Target, the serine-protein kinase RsbW from Cytophagales (possibly a single domain of it): MKYSIKVPCCKSKLKTIRSFVDDTLGQYIISDIDLNMLVLAVDEVCANLIVHADKENHLSEECIVLNILVRKNTIVFEVIDFKDHGFDFSNYQEPKLDDLIKSRRKGGLGLMLVRRIMDDVEFKTTNSLNVCRMVKKMPVVNA

Starting minibinder, 65 residues: QYEELDDDHGFTYLKKKNMTAEEEIIFDLARRLARSMNLKLGRRVVYWSLEEQKAYLIKYGILDQ

The two are predicted to dock like this:
């Protein structure tokens, strides 16, 4: 099953994104713990994109697309940003705690959480698209 | 001595004044995780010791033992 939402790239839409993940996955037999962890990961990625857009003064009519692909033993999230100014995550590595202490980066803690929650995280950046693909391996049973 | 920290999701935390850099990172990680776990219930996280924050993060796989 594939589920999709398109929202404006603004902080006020983070609640809409969180609700979409919650409502979509709430159709399946998934523990509240697992569901809330997945919501957290998606929220951190989307918030990171919005904060970056705000810094670049590109809060605009451009949108974020979130896809949720539910399979028998996996859930796949795709966060798509249609901006030329997105992050380059192509060589992202999990930050060490010592490096986070030194840098105090806002996005570093969020991306650390995403990498710890998800089984696989991949970033692709082009001139016109940024895609974050997150995979969680877990049994998925229809409610 | 502690101060209250409100976030933009309606939660209030007790934050120790004069935290080390490590304590601040652990607090922020634990706060983000707790916020997500409690969004449906609307509960506040009122007080956590550093040891409780670390134990919570280890329980959910965010920190290694």
């Amino acid at each position: 099953m594939k589920y999709s939402i398109k929202v404006p790239c603004c902080k006020s839409k983070l609640k809409t994104i969180r609700s979409f993940v919650d409502d979509t996955l709430g159709q399946y037999i998934i523990s509240d713990i697992d569901l809330n962890m997945l919501v957290l990961a998606v929220d951190e990625v989307c918030a990171n994109l919005i904060v970056h857009a705000d810094k670049e003064n590109h809060l605009s009519e451009e949108c974020i697309v979130l896809n949720i692909l539910v399979r028998k033993n996996t859930i796949v999230f795709e966060v798509i940003d249609f901006k030329d100014h997105g992050f380059d995550f192509s060589n992202y590595q999990e930050p060490k705690l010592d490096d986070l202490i030194k840098s105090r980066r806002k996005g570093g803690l969020g991306l650390m959480l995403v990498r710890r929650i998800m089984d696989d995280v991949e970033f692709k950046t082009t001139n016109s698209l940024n895609v974050c693909r997150m995979v969680k391996k877990m049994p998925v049973v229809n409610a | 001595q502690y101060e209250e920290l409100d976030d933009d999701h309606g939660f209030t935390y007790l934050k120790k004044k004069n935290m080390t850099a490590e304590e601040e990172i652990i607090f922020d990680l634990a706060r983000r995780l707790a916020r997500s776990m409690n969004l449906k219930l609307g509960r506040r996280v009122v007080y956590w010791s550093l040891e409780e924050q670390k134990a919570y993060l280890i329980k959910y796989g965010i920190l290694d033992q």

The site was largely helical. It combined a hydrophobic surface, including the target's Ile33, Met37, Leu100, Ile101, Leu109 and Leu113, with charged residues such as Arg18, Glu44, Arg104, Lys106 and Arg116. The binder met it mainly through its first helix, with help from an early loop and its C-terminal end. All structures and effects on binding described here came from computer prediction, not from laboratory tests.

## Variant 1: Asp8

Binder Asp8, a loop residue with no steady target contact, was changed to Asn. In the prediction, this seemed not to matter for binding. Asn8 made no lasting contact either, suggesting that the charge here counted for little. The starting sequence remained the best design so far.

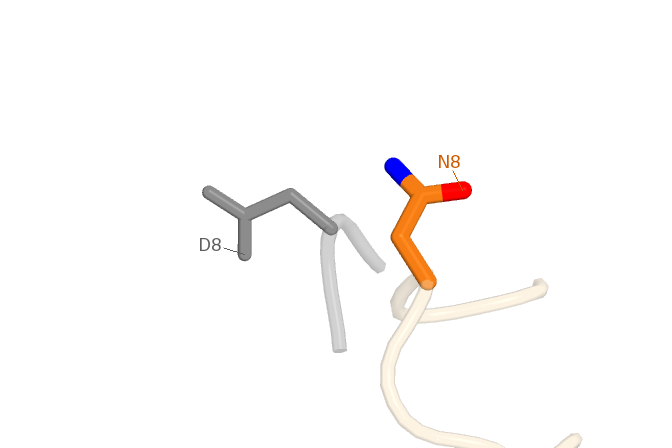
Asp8 to Asn, with the old binder overlaid on the new pose and no target residue near enough to draw; close-ups show old side chains gray, new ones orange and target residues blue. In every panel, a dashed line is a polar contact in that particular model; the description keeps to bonds found in a majority of the models.

## Variant 2: Ile62

Ile62, in the binder's tail, lay against target Leu113 and was changed to Val. With Val in place, predicted binding was weaker, and the substitution was dropped. Val62 still reached Leu113, and the backbone at binder positions 61 and 62 gained hydrogen bonds to target Arg116. The contacts did not explain the loss, though Val may have filled the space less well.

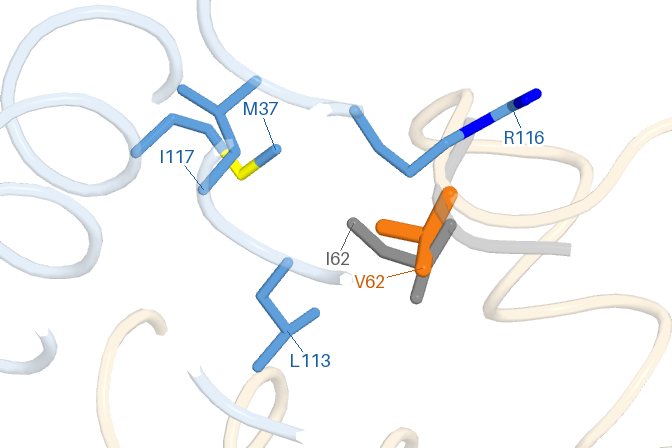
Ile62 to Val, beside target Met37, Leu113, Arg116 and Ile117.

## Variant 3: Asp64

Binder Asp64, which formed a salt bridge with target Arg116, became Asn. Binding was expected to weaken as a result, so Asp stayed. Asn64 had no steady partner. Since Asn is similar in size but neutral, the lost charge pairing was the likely cause.

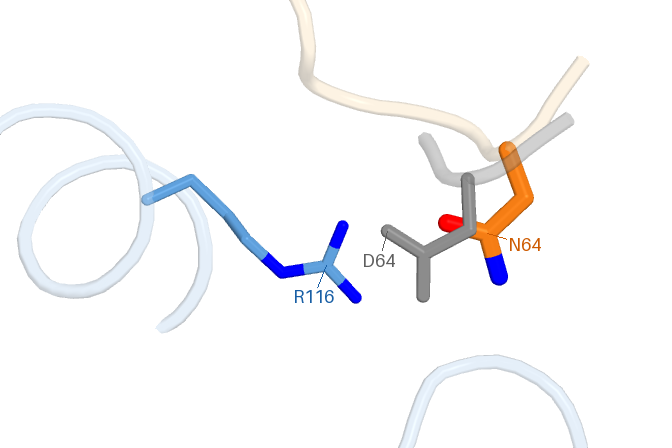
Asp64 to Asn, beside target Arg116.

## Variant 4: Glu24, Ile25 and Arg32

The binder's first helix took Glu24 to Leu, Ile25 to Phe and Arg32 to Ile. Glu24 had grazed target Arg104, Ile25 had rested on target Leu100 and Ile101, and Arg32 had paired with target Glu44 while lying against Leu113. The combination was predicted to hinder binding severely and was discarded. No reliable pose emerged, and this variant alone could not show which substitution was responsible.

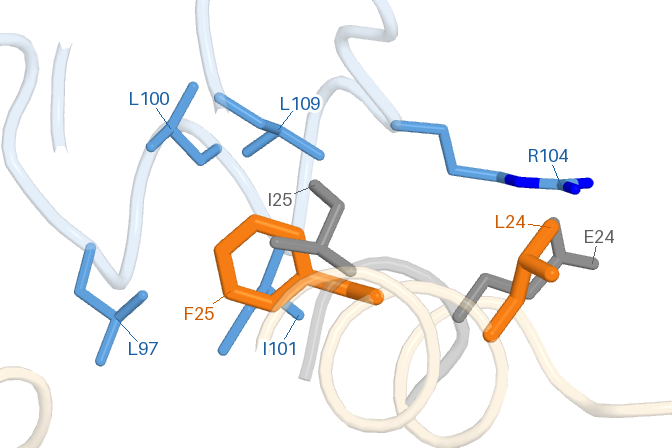
Ile25 to Phe and Glu24 to Leu, with target Leu97, Leu100, Ile101, Arg104 and Leu109.

## Variant 5: Arg32

Binder Arg32, the partner of target Glu44 and Leu113, was changed to Gln on its own. This seemed to hurt predicted binding greatly, and it was rejected. The binder could no longer be placed with confidence. Arginine offers both a long chain for packing and a positive tip for the acid, and the shorter, neutral Gln probably could not replace that combination.

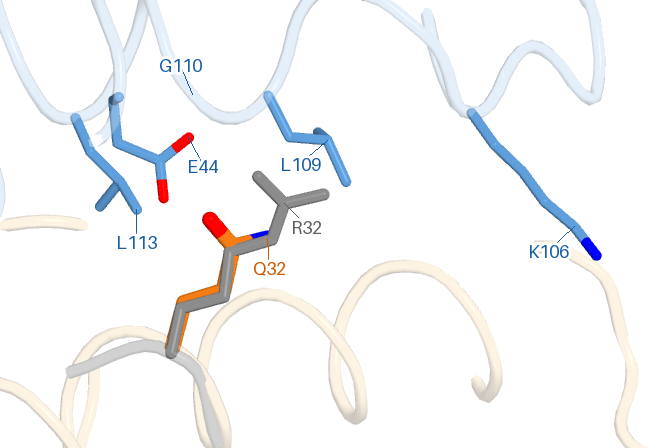
Arg32 to Gln, with target Glu44, Lys106, Leu109, Gly110 and Leu113.

## Variant 6: His9, Arg32 and Gly61

This variant combined His9 to Gln, Arg32 to Leu and Gly61 to Tyr. His9 had hydrogen-bonded to target Arg18, Arg32 had bridged to target Glu44, and Gly61 had brushed target Arg116. With these in place, modelled binding was far weaker, and none was kept. The pose was again uncertain. Losing Arg32 might have been enough, although the other substitutions could have contributed.

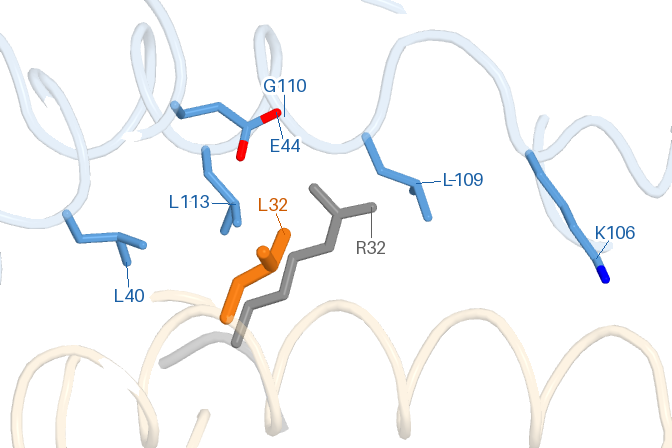
Arg32 to Leu, with target Leu40, Glu44, Lys106, Leu109, Gly110 and Leu113.

## Variant 7: Ile25

Binder Ile25, seated on target Leu100 and Ile101, became Phe. Binding was expected to weaken, so Ile was retained. The ring touched target Leu97, Ile101 and Leu109 but left Leu100. Binder Arg35 gained a salt bridge to target Glu44, while binder Asp64 lost its bridge to Arg116. The extra bulk may have shifted how the helix sat.

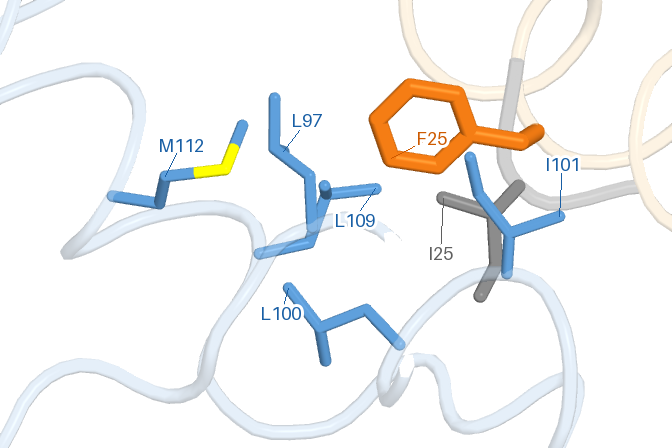
Ile25 to Phe, among target Leu97, Leu100, Ile101, Leu109 and Met112.

## Variant 8: Glu24, Tyr60 and Gly61

The substitutions were Glu24 to Arg, Tyr60 to Asn and Gly61 to Ala. Tyr60, in the binder's third helix, had covered target Ile33, while Glu24 and Gly61 had only skimmed target Arg104 and Arg116, respectively. The set was predicted to hinder binding badly and was dropped. It gave no dependable pose. Placing Arg near a basic patch and removing an aromatic contact were both plausible causes.

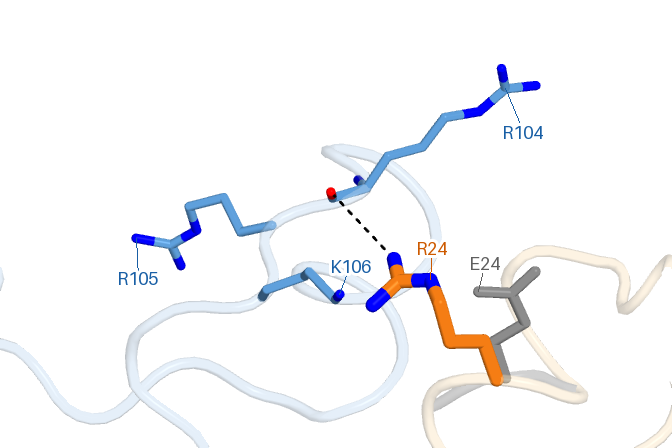
Glu24 to Arg, near target Arg104, Arg105 and Lys106.

## Variant 9: Ile25, Leu33 and Ile62

Here the binder took Ile25 to Ala, Leu33 to Gln and Ile62 to Pro. The old residues had packed, respectively, against the target's Leu100 and Ile101, its Met37, and its Leu113. The changes seemed to do great harm to predicted binding and were not kept. No trustworthy pose remained, perhaps because so much hydrophobic packing was disturbed at once.

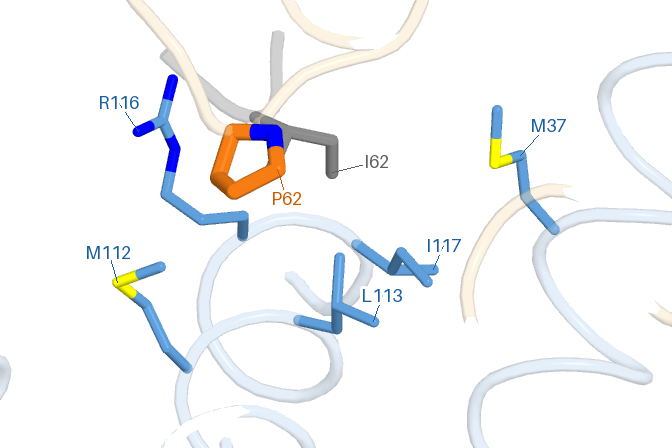
Ile62 to Pro, with target Met37, Met112, Leu113, Arg116 and Ile117.

## Variant 10: Gly61

Binder Gly61, in slight contact with target Arg116, was changed to Trp. With Trp in place, computed binding was weaker, so Gly stayed. Trp61 settled on target Ile33, while binder Met37 lost its contact with that residue. The ring may simply have displaced an existing contact, or strained a loop suited to glycine.

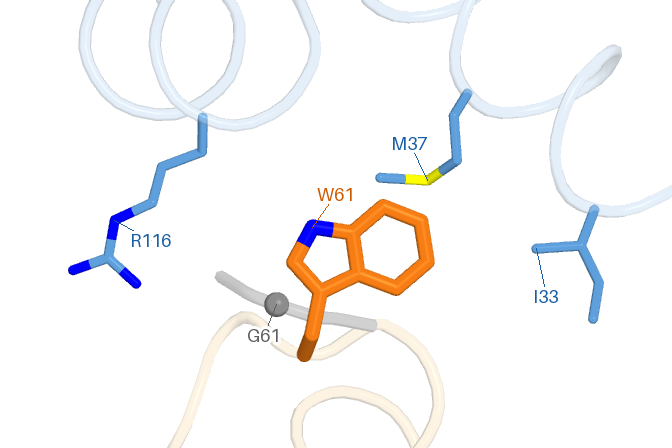
Gly61 to Trp, with target Ile33, Met37 and Arg116.

## Variant 11: Met37, Tyr60 and Ile62

This variant carried Met37 to Glu, Tyr60 to Trp and Ile62 to Val. Binder Met37 had lain on target Ile33, Asn36 and Met37, Tyr60 on target Ile33, and Ile62 on target Leu113. Binding was expected to stay about the same, leaving the starting sequence as the best design so far.

Glu37 made only a backbone hydrogen bond with target Asn36, but Trp60 spanned target Ile33 and Met37, and Val62 touched target Leu113 and Arg116. Binder His9 gained hydrogen bonds to target Arg18 and Asp43, while the binder's Asp64 salt bridge disappeared. Gains and losses may have cancelled.

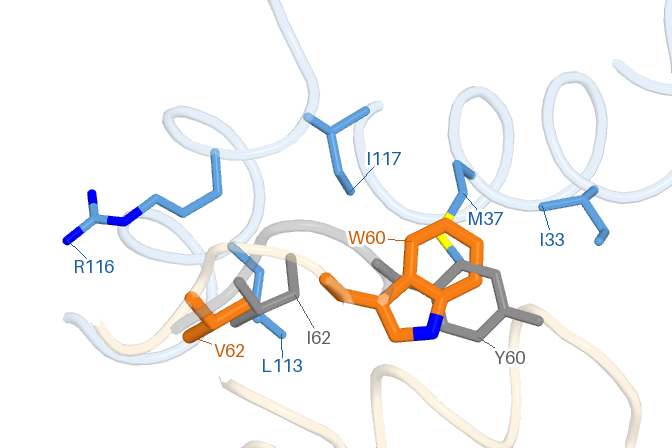
Ile62 to Val and Tyr60 to Trp, with target Ile33, Met37, Leu113, Arg116 and Ile117.

## Variant 12: Asp8, Glu24 and Leu63

Asp8 to Asn was joined by Glu24 to Asp and Leu63 to Ile. Asp8 had no steady partner, Glu24 had grazed target Arg104, and Leu63 had grazed target Met112. Together they were predicted to help binding, and this became the best design so far.

Asp24 formed salt bridges with target Arg104 and Lys106, Ile63 packed against target Leu97, and Asn8 stayed free. The shorter acid may have suited the basic loop better, but its effect could not be separated from that of the new hydrophobic contact.

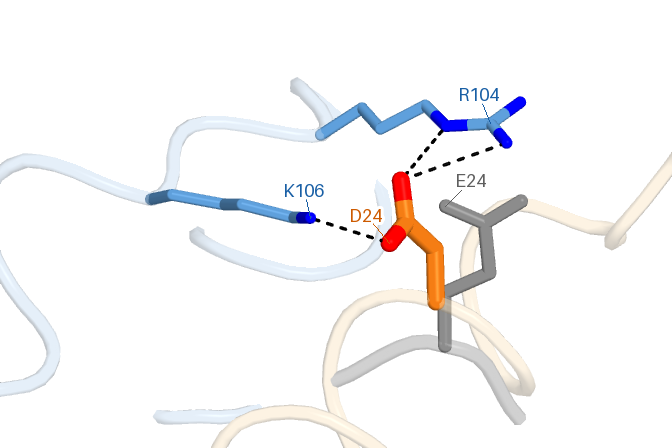
Glu24 to Asp, beside target Arg104 and Lys106.

## Variant 13: Tyr2

On this new background, Tyr2, in the binder's first strand and without steady target contact, became Phe. The change seemed immaterial to predicted binding and was not carried forward. Phe2 also stayed clear of the target, so the missing hydroxyl probably had no role at the interface.

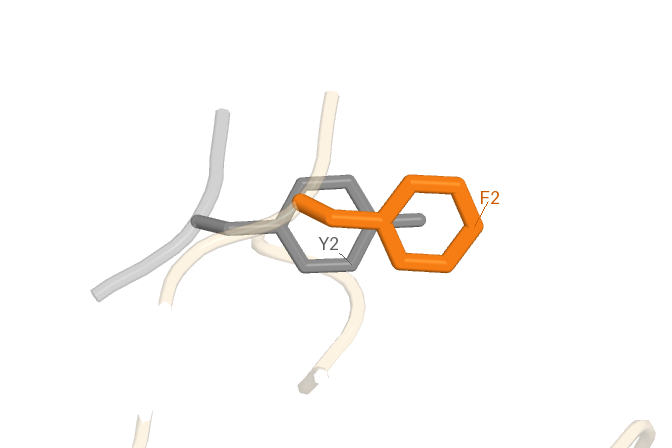
Tyr2 to Phe, with no target residue near enough to draw.

## Variant 14: Arg35

Arg35, on the binder's first helix, only brushed target Asp43 and was changed to His. With His in place, modelled binding was about the same as for the best design so far, which stood. His35 made no steady contact, suggesting that this arginine had contributed little.

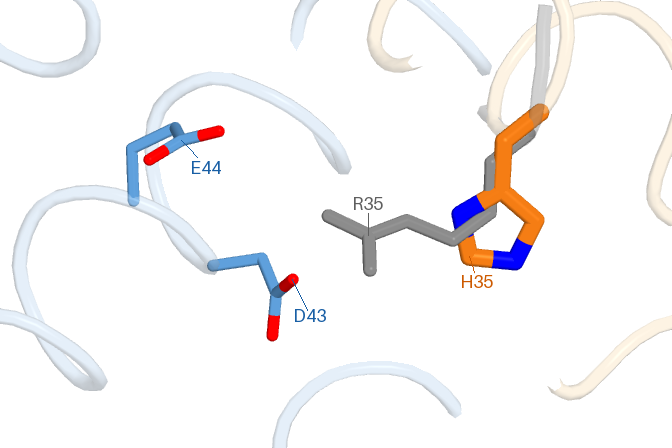
Arg35 to His, near target Asp43 and Glu44.

## Variant 15: Arg32

Arg32 to Gln was applied to the updated binder, where Arg32 still engaged target Glu44 and Leu113. Binding was expected to weaken sharply, and the variant was rejected. Once more there was no reliable pose, so the substitutions from variant 12 apparently could not compensate for this arginine.

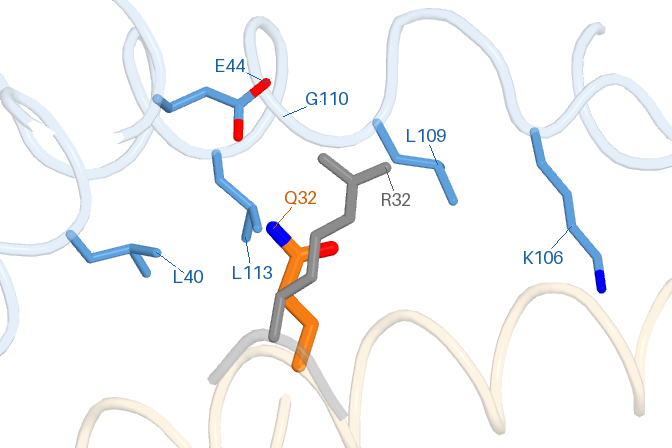
Arg32 to Gln, with target Leu40, Glu44, Lys106, Leu109, Gly110 and Leu113.

## Variant 16: Gln1, Asp24 and Asp64

The binder took Gln1 to Glu, Asp24 to Glu and Asp64 to Glu. Gln1 had no steady contact, Asp24 had paired with target Arg104 and Lys106, and Asp64 with target Arg116. The set was predicted to hinder binding strongly and was discarded.

Glu24 held Lys106 but lost Arg104, and neither Glu64 nor Glu1 found a steady partner. Both aspartate replacements preserved charge, so side-chain length probably mattered, though neither was tested alone.

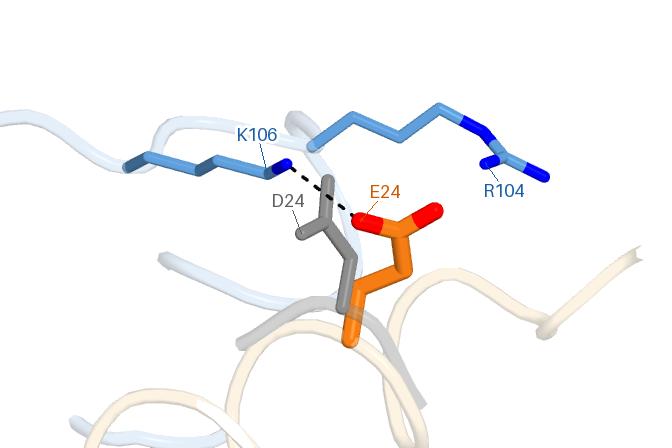
Asp24 to Glu, beside target Arg104 and Lys106.

## Variant 17: Ala21

Ala21, near the start of the binder's first helix, touched target Ile101 and Arg104 and was changed to Val. This seemed to help predicted binding greatly, and the variant became the best design so far.

Val21 kept the same partners, and its branched side chain probably filled the space against them more snugly. Elsewhere, binder Asn8 reached target Val51 and His9 gained hydrogen bonds to target Arg18 and Asp43, while binder Asp24 let go of Arg104. Similar His9 contacts had appeared in variant 11 without a net gain, so they were unlikely to be the whole explanation.

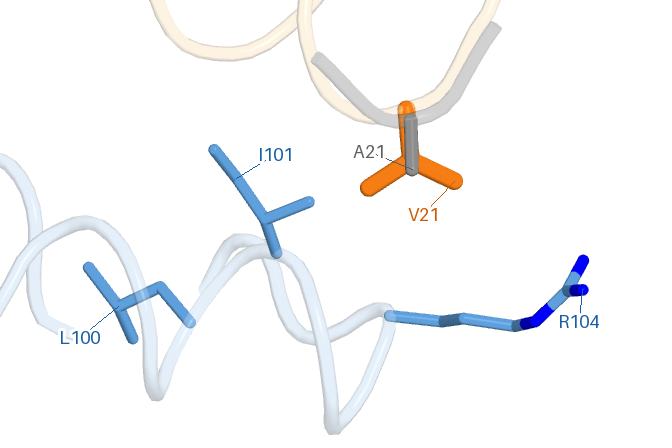
Ala21 to Val, with target Leu100, Ile101 and Arg104.

## Variant 18: His9, Glu22 and Met37

This variant combined His9 to Asn, Glu22 to Gln and Met37 to Trp. His9 had hydrogen-bonded to target Arg18 and Asp43 and packed against Asp43, Glu44 and Ala47. Glu22 had touched target Ile101, and binder Met37 had lain on target Ile33, Asn36 and Met37. With these substitutions, computed binding was far weaker, and none was kept. No convincing pose was found. Loss of the histidine's contacts or crowding by Trp could have been responsible.

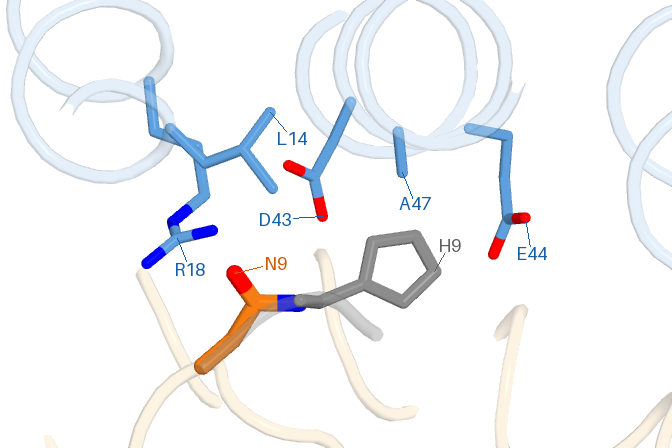
His9 to Asn, with the variant overlaid on the earlier design's pose, near target Leu14, Arg18, Asp43, Glu44 and Ala47.

## The resulting design and the target's preferences

The best design overall was variant 17, carrying Asp8 to Asn, Ala21 to Val, Glu24 to Asp and Leu63 to Ile. Its interface was modelled with confidence, and its predicted binding was far better than that of the starting design.

Final sequence: QYEELDDNHGFTYLKKKNMTVEEDIIFDLARRLARSMNLKLGRRVVYWSLEEQKAYLIKYGIIDQ

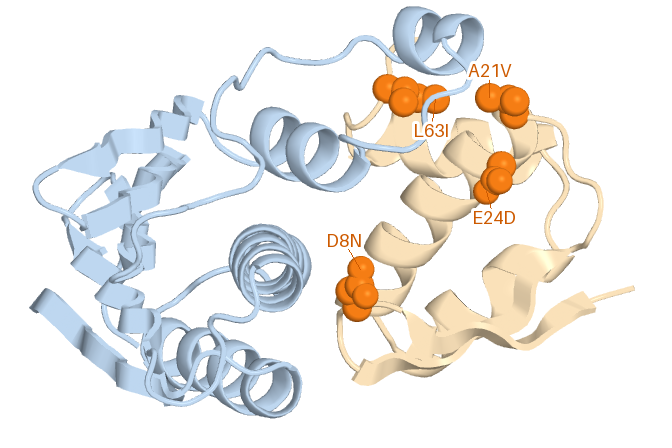
The final complex, with the target pale blue, the binder pale orange and the side chains that differ from the start as orange spheres.

Most clearly, the predictions favored Arg at binder position 32, paired with target Glu44 and lying against Leu113. Every variant that replaced it lost a reliable pose. They also favored medium-sized, branched hydrophobic residues: Val21 and Ile25 against target Ile101 and its neighbors, and Ile62 against target Leu113. Short acids suited the target's basic residues, with Asp64 facing Arg116 and, on less direct evidence, Asp24 facing Lys106.

Binder His9, Leu29, Leu33, Met37, Tyr60 and Ile63 also contributed to the modelled interface, although none was varied alone. Positions 2, 8 and 35 tolerated the single substitutions tried. The predictions argued against losing the charge at binder position 32 or 64, putting a large ring at 25 or 61, shortening Ile62 on its own, and lengthening the acids at 24 and 64 together.